# Nanobody mutations at the surface of YafJ

The target is the glutamine amidotransferase YafJ from Acidipropionibacterium.

Target sequence: MCRLFGFMTDRPRAVAAAAGEDLRTFHDLGRIHRDGWGIAAWQGDEPTVVRDPGPVMQSTRFWPMVDALVTDQAMFHLRLASEGLAVTTENCHPFRAGNVCFAHNGQFDKSPAIVAEASATSSYRPRGTTDSELYFALILGHHERGADWPEAIMAAARTIIDLVPQGRVWALDCLLGTPEALYAFSLAFPEQVPDKPEGYFDLHFLSTEDEGGRSLRISSQGPESPEWTLLTQRTVLRIERSTLTLSTTPWQRPRRARSRLEFASQRSYP

Starting nanobody, numbered sequentially along the chain: QVQLQESGGGLVQAGGSLRLSCAASGNAYRFYDMGWYRQAPGKEREFVAAIEGSRNTDYADSVKGRFTISRDNAKNTVYLQMNSLKPEDTAVYYCASIGRRYWGQGTQVTVSS

This is the structural model for those sequences.
Amino acid sequence: MCRLFGFMTDRPRAVAAAAGEDLRTFHDLGRIHRDGWGIAAWQGDEPTVVRDPGPVMQSTRFWPMVDALVTDQAMFHLRLASEGLAVTTENCHPFRAGNVCFAHNGQFDKSPAIVAEASATSSYRPRGTTDSELYFALILGHHERGADWPEAIMAAARTIIDLVPQGRVWALDCLLGTPEALYAFSLAFPEQVPDKPEGYFDLHFLSTEDEGGRSLRISSQGPESPEWTLLTQRTVLRIERSTLTLSTTPWQRPRRARSRLEFASQRSYP
Amino acid sequence: QVQLQESGGGLVQAGGSLRLSCAASGNAYRFYDMGWYRQAPGKEREFVAAIEGSRNTDYADSVKGRFTISRDNAKNTVYLQMNSLKPEDTAVYYCASIGRRYWGQGTQVTVSS
């Protein structure tokens, strides 16, 4: 399984300064999660994306790049490849479509039904072979049809649950970055993965403020610092860029899901 | 609120074996990759082995093939099985979270020849 880290700051900062010691903790997870690493970091609307299939602990590139990048929004991924999956750049996260980037922690079987659904409903064509890239394709497909990002994430997750046999979906935790916001989603089925400790698939976030400004960090690493907040399962967290305004969208199937969309013109409410 | 307690150290002859245990209380075990580090007299603390929650591992080159790290998530315990011990393995052994925020107090391992 993989590791996720992300941050947003109220103004552009060097990546190492924005993430502090939490980035060093995340980097050290690369002792085990050694099958690739990647970063997406936004300058204005456009992300710089770097992916490397090599182990991050042996990289001579990682720290110099992190020290030189200046951004207000970034996401990071450390890969631990499942047996039989190729260790290649194409299978590293984050995945990119235009100015949108995506990283996943979890696993599900690529059933023929889910492959067909992604192909039929998304214009995005995977370049690699991972289940994670297929998840991204499904999200993009729902967004292309008019769903906002929280709705697209949740709809893709439901499609995977419906079309992948029970017991073959472990976790659908993800980060999705756009020019406007960073999104985090936590959904795990820990009863299907008995060898993992409690909370293995949890996501946490931390708001901080120092002399350099305000920041928010997201991590799949369990809290070594006690101030982190557990992201509620089946909930999309949205972090608005620049303002760091937080909002949440719970997983829900109202009796009439279109009724919430129909009522959007009346007033905005969660 | 996290406590790490090592046990199982002692004196052993070269070629012998020891098994170290690290019991964790609180939340550290369930949220962190765990590791073993060691510090010989006059030397810096060095990495020995790491294990993540799903049993994937890493080892320092100097111990590969001789040491085995394992974990029991139900008991919140990490183990280090040390076989074919050498005098240069003599050190204080520390259990730690992989981010190195939480450390045990250490257990002495002495390998005589």

All structures and effects here come from computer predictions of the interface, not from measurements.

## Contacts across the three CDRs

Round 1 combines A50T and E52S in the nanobody's CDR2 with Y102R in CDR3, and computed binding goes down. In the starting design, A50 and E52 rest against target I32, and E52 also contacts and hydrogen-bonds to target Y200. Y102 lies against target E224 and hydrogen-bonds to its backbone. The mutant has no reliable pose, so the loss cannot be traced to one mutation. The starting design remains the baseline.

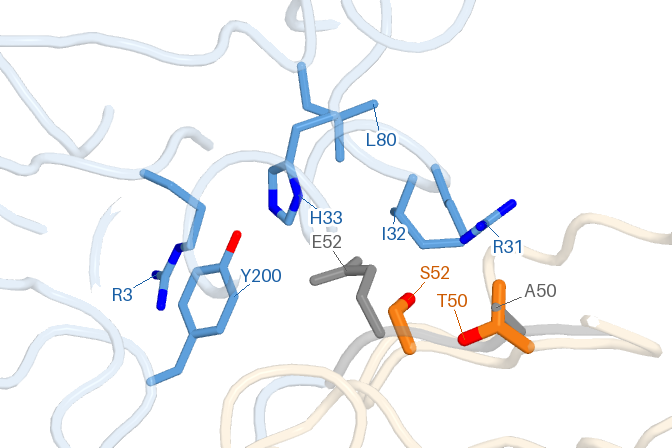
E52S and A50T near target I32 and Y200, with old side chains in gray, new ones in orange and target residues in blue. These views use one predicted model apiece and draw its polar contacts as dashes; the text follows the consensus of the predictions, so the two can differ.

In round 2, G99M in CDR3 is predicted to diminish binding sharply, and is dropped. The glycine only grazes target T25, and the methionine version cannot be placed with confidence. Perhaps there is no room for a side chain, or the loop needs glycine's backbone freedom.

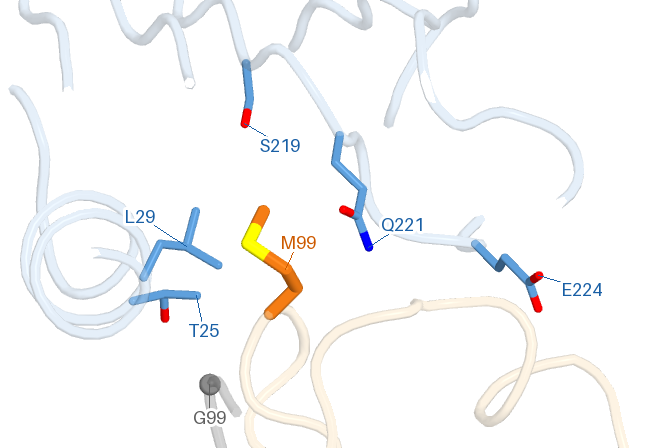
G99M with target T25, L29, Q221 and E224.

Round 3 brings Y32L in CDR1 together with E52D and S54G in CDR2, and the design is predicted to bind better. Y32 sat against target G222, whereas L32 meets E224. The shorter D52 gives up target I32 but keeps the contact and hydrogen bond with Y200. S54 brushed target D195, and G54 also skims K196, P197 and Y200.

Elsewhere, nanobody F31 reaches target G199 and nanobody R55 settles against D195, while framework N73 loses D195 and P197. The binder may fit this target loop more comfortably, though no single mutation can take the credit. All three enter the baseline.

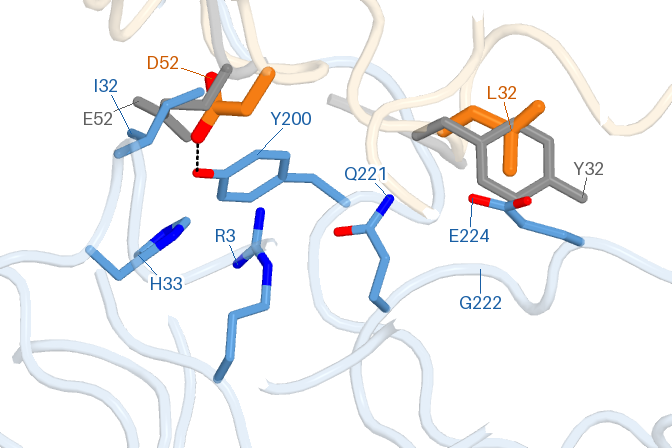
Y32L and E52D with target I32, Y200, G222 and E224.

With I98H in CDR3, round 4 sends computed binding down. I98 lies against target D28 and L29 on a helix. Histidine keeps L29, adds T25, and hydrogen-bonds to Q221 and E224. However, nanobody F31 and L32 lose their contacts with G199 and E224, and nanobody R100 ends up near the like-charged target R31. The new hydrogen bonds apparently fail to repay the disturbance, so isoleucine stays.

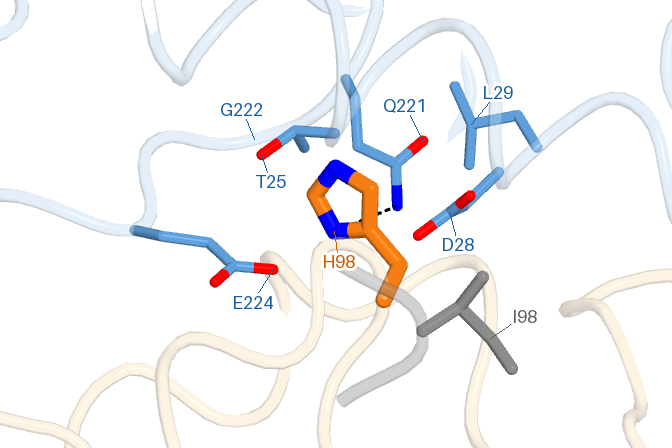
I98H with target T25, D28, L29, Q221 and E224.

## Side chains facing target D195, E224 and Y200

Round 5 tries R55G in CDR2, and predicted binding holds about level. R55 touches target D195 and forms a salt bridge with it, while glycine makes no lasting contact. The bridge seems to be worth little, as is common when water competes for both charges. The baseline keeps R55.

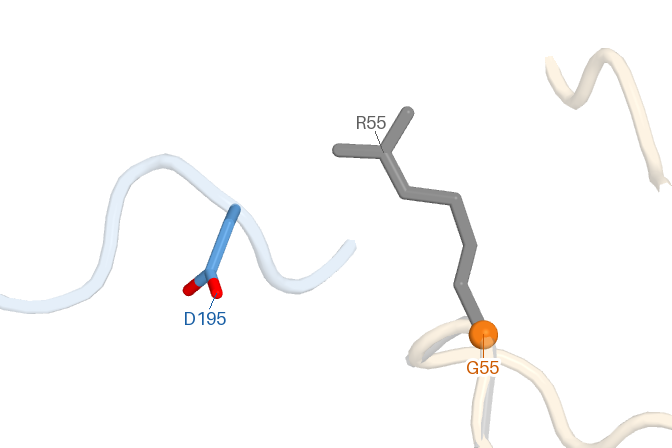
R55G beside target D195.

R101K in CDR3, in round 6, leaves computed binding essentially unchanged. Arginine leans on target E224, and lysine hardly reaches it. Both are positive, so charge may matter more here than close packing. R101 is retained.

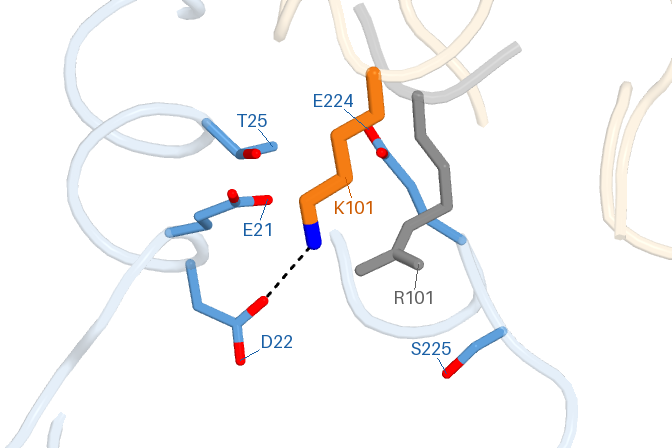
R101K with target E21, D22 and E224.

Round 7 makes D52Q in CDR2, which is predicted to bind much worse. D52 contacts and hydrogen-bonds to target Y200, while the glutamine design has no dependable pose. Glutamine is both longer and neutral. Since the equally long glutamate gave a defined complex in the starting design, the missing charge is a plausible cause. The mutation is discarded.

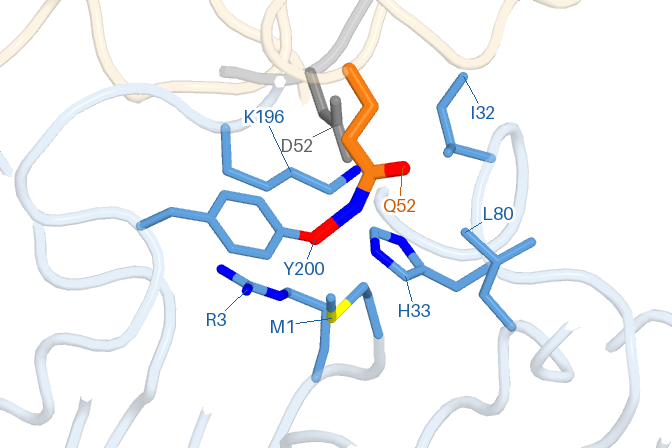
D52Q with target R3, H33, K196 and Y200.

## Charges near the target's helical face

In round 8, D33A in CDR1 is predicted to boost binding greatly. D33 forms a salt bridge with target R3 and presses on L29, whereas alanine only brushes L29 and Q221. Nanobody N27 now meets target P226, and nanobody Y29 hydrogen-bonds to D202 and rests on H204. Nanobody R55 loses D195, and R101 stops packing against E224.

Why might losing a salt bridge help? A carboxylate held against a leucine has to shed water, and that may cost more than the bridge returns. A33 joins the baseline.

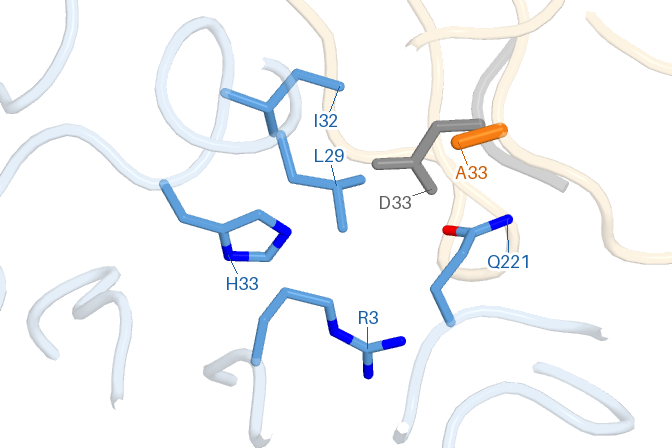
D33A with target R3, L29 and Q221.

Computed binding falls steeply in round 9, with R101E in CDR3. In this baseline, R101 makes salt bridges to target E21, D22 and E224, and glutamate holds no stable contact. Nanobody F31 gains target Q221 and G222, and G99 gains a backbone hydrogen bond to T25, but the new contacts of N27 and Y29 vanish. Repulsion from the acidic cluster is the likely explanation, which also fits the earlier tolerance of lysine. Arginine stays.

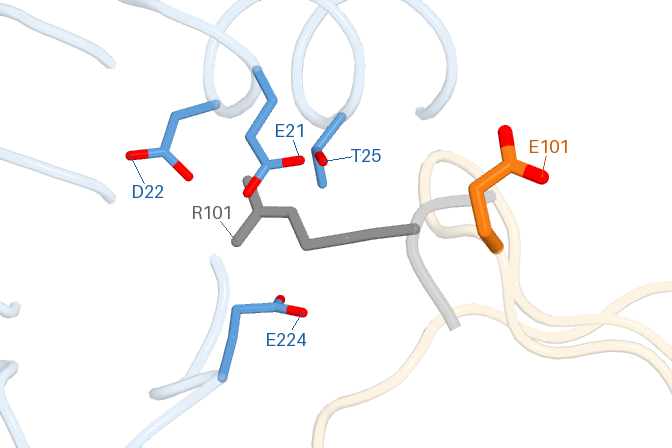
R101E with target E21, D22 and E224.

Round 10 introduces D58G in CDR2, and computed binding goes up. D58 lies against target R31 and forms a salt bridge with R34, while glycine only skims R31, I32 and R34. Framework Y37 gains a hydrogen bond to R31, although nanobody N27 loses P226 and T57 loses its backbone hydrogen bond to R34. Removing the side chain may let target R31 settle against the framework. G58 is carried into the baseline.

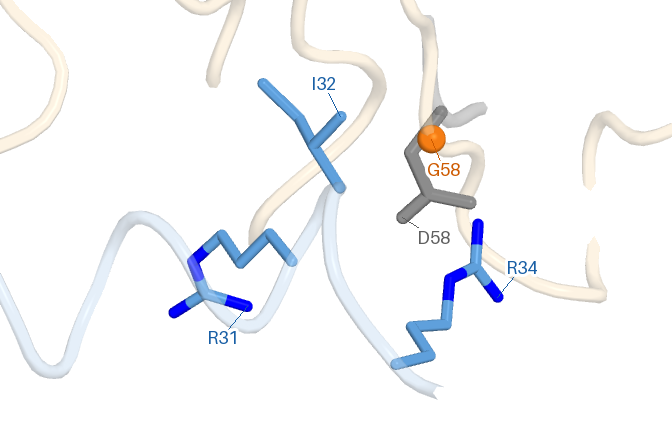
D58G with target R31, I32 and R34.

R100D in CDR3 makes little difference to predicted binding in round 11. R100 pairs with target D28 but also sits near the positive R24 and R31. Aspartate removes those repulsions and creates one with D28, so this mixed patch may suit neither charge especially well. Nanobody F31 gains Q221 and G222, while Y29 loses G222 and P223 and Y37 loses its bond to R31. The baseline is unchanged.

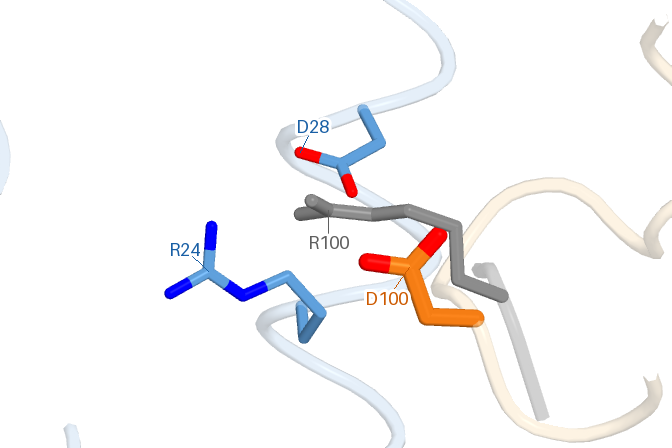
R100D with target R24 and D28.

## Positions facing target H33, Y200 and the G222 loop

Round 12 combines D52N and G58Y in CDR2 with Y102W in CDR3, and is predicted to bind far worse. In the baseline, D52 hydrogen-bonds to target H33 and Y200, G58 sits lightly by R31, I32 and R34, and Y102 holds E224. No trustworthy pose emerges for the mutant. Lost charge at 52 or added bulk at either other site could be responsible, and none of the three is kept.

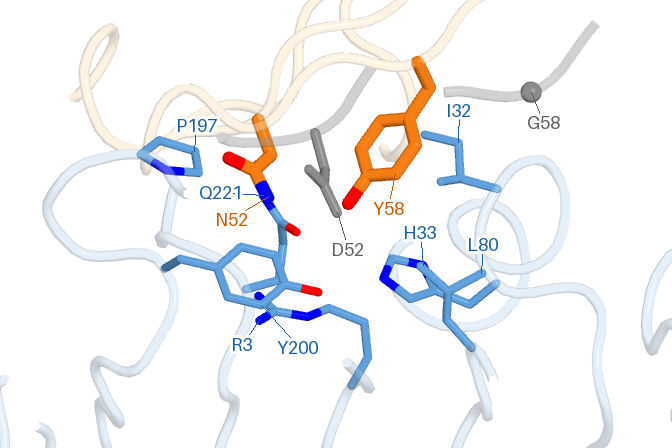
D52N and G58Y with target I32, H33 and Y200.

In round 13, Y29F in CDR1 leaves computed binding about where it was. Y29 by now rests on target G222 and P223, whereas phenylalanine finds no consistent partner. Nanobody F31 gains a backbone hydrogen bond to Q221, and Y102 loses its bond to the E224 backbone. These changes may offset each other, and the tyrosine hydroxyl appears dispensable. Y29 remains.

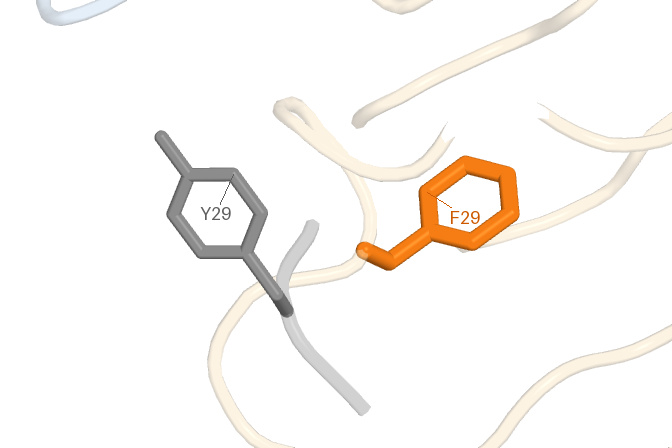
Y29F, with the old binder laid onto the new pose and no target residue close enough to draw.

Round 14 tests D52W in CDR2, and computed binding drops heavily. Aspartate hydrogen-bonds to target H33 and Y200, while the tryptophan design has no credible pose. A large, neutral ring probably suits this polar site poorly, so D52 stays.

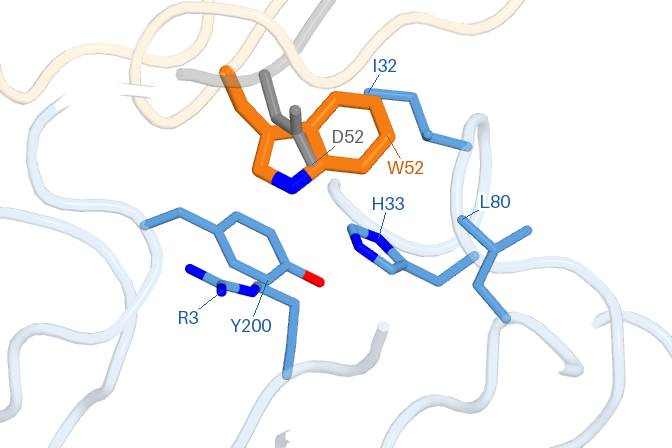
D52W with target R3, H33 and Y200.

## The interface as a whole

The best design is the round 10 baseline, carrying Y32L, D33A, E52D, S54G and D58G. It has a confidently modelled interface and is predicted to bind far better than the start.

Final sequence: QVQLQESGGGLVQAGGSLRLSCAASGNAYRFLAMGWYRQAPGKEREFVAAIDGGRNTGYADSVKGRFTISRDNAKNTVYLQMNSLKPEDTAVYYCASIGRRYWGQGTQVTVSS

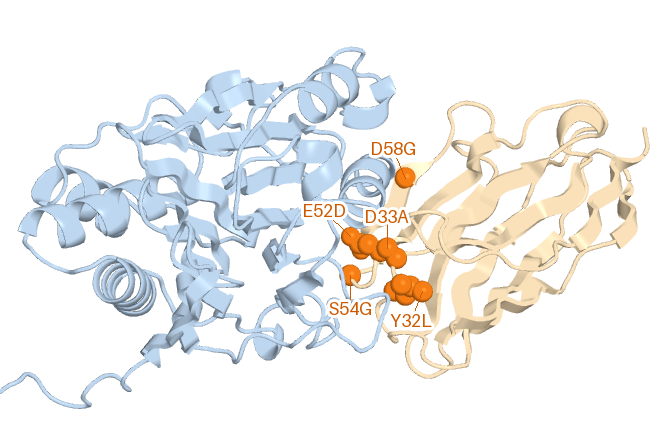
The final complex, with the target in pale blue, the binder in pale orange and side chains that differ from the start as orange spheres.

The predictions favor an acid at nanobody position 52, with aspartate hydrogen-bonding to target H33 and Y200. Every design with a neutral residue there loses its defined pose, though only glutamine and tryptophan are tested alone. They also favor small, uncharged residues at 33 and 58, even at the cost of salt bridges, along with glycine at 99, isoleucine at 98 and a positive side chain at 101.

Around these positions, nanobody Y37, F47 and A50 meet target R31 and I32. F31 and residues 54 to 56 line the target loop from D195 to Y200, and L32 and Y102 hold E224. The individual importance of most of these contacts is untested. Positions 29, 55 and 100 tolerate the replacements tried.

The predictions argue against bulk at 99, histidine at 98, an acid at 101 and removing the charge at 52. They also caution against keeping a salt bridge or adding a hydrogen bond for its own sake, since the fit of neighboring residues appears to matter more.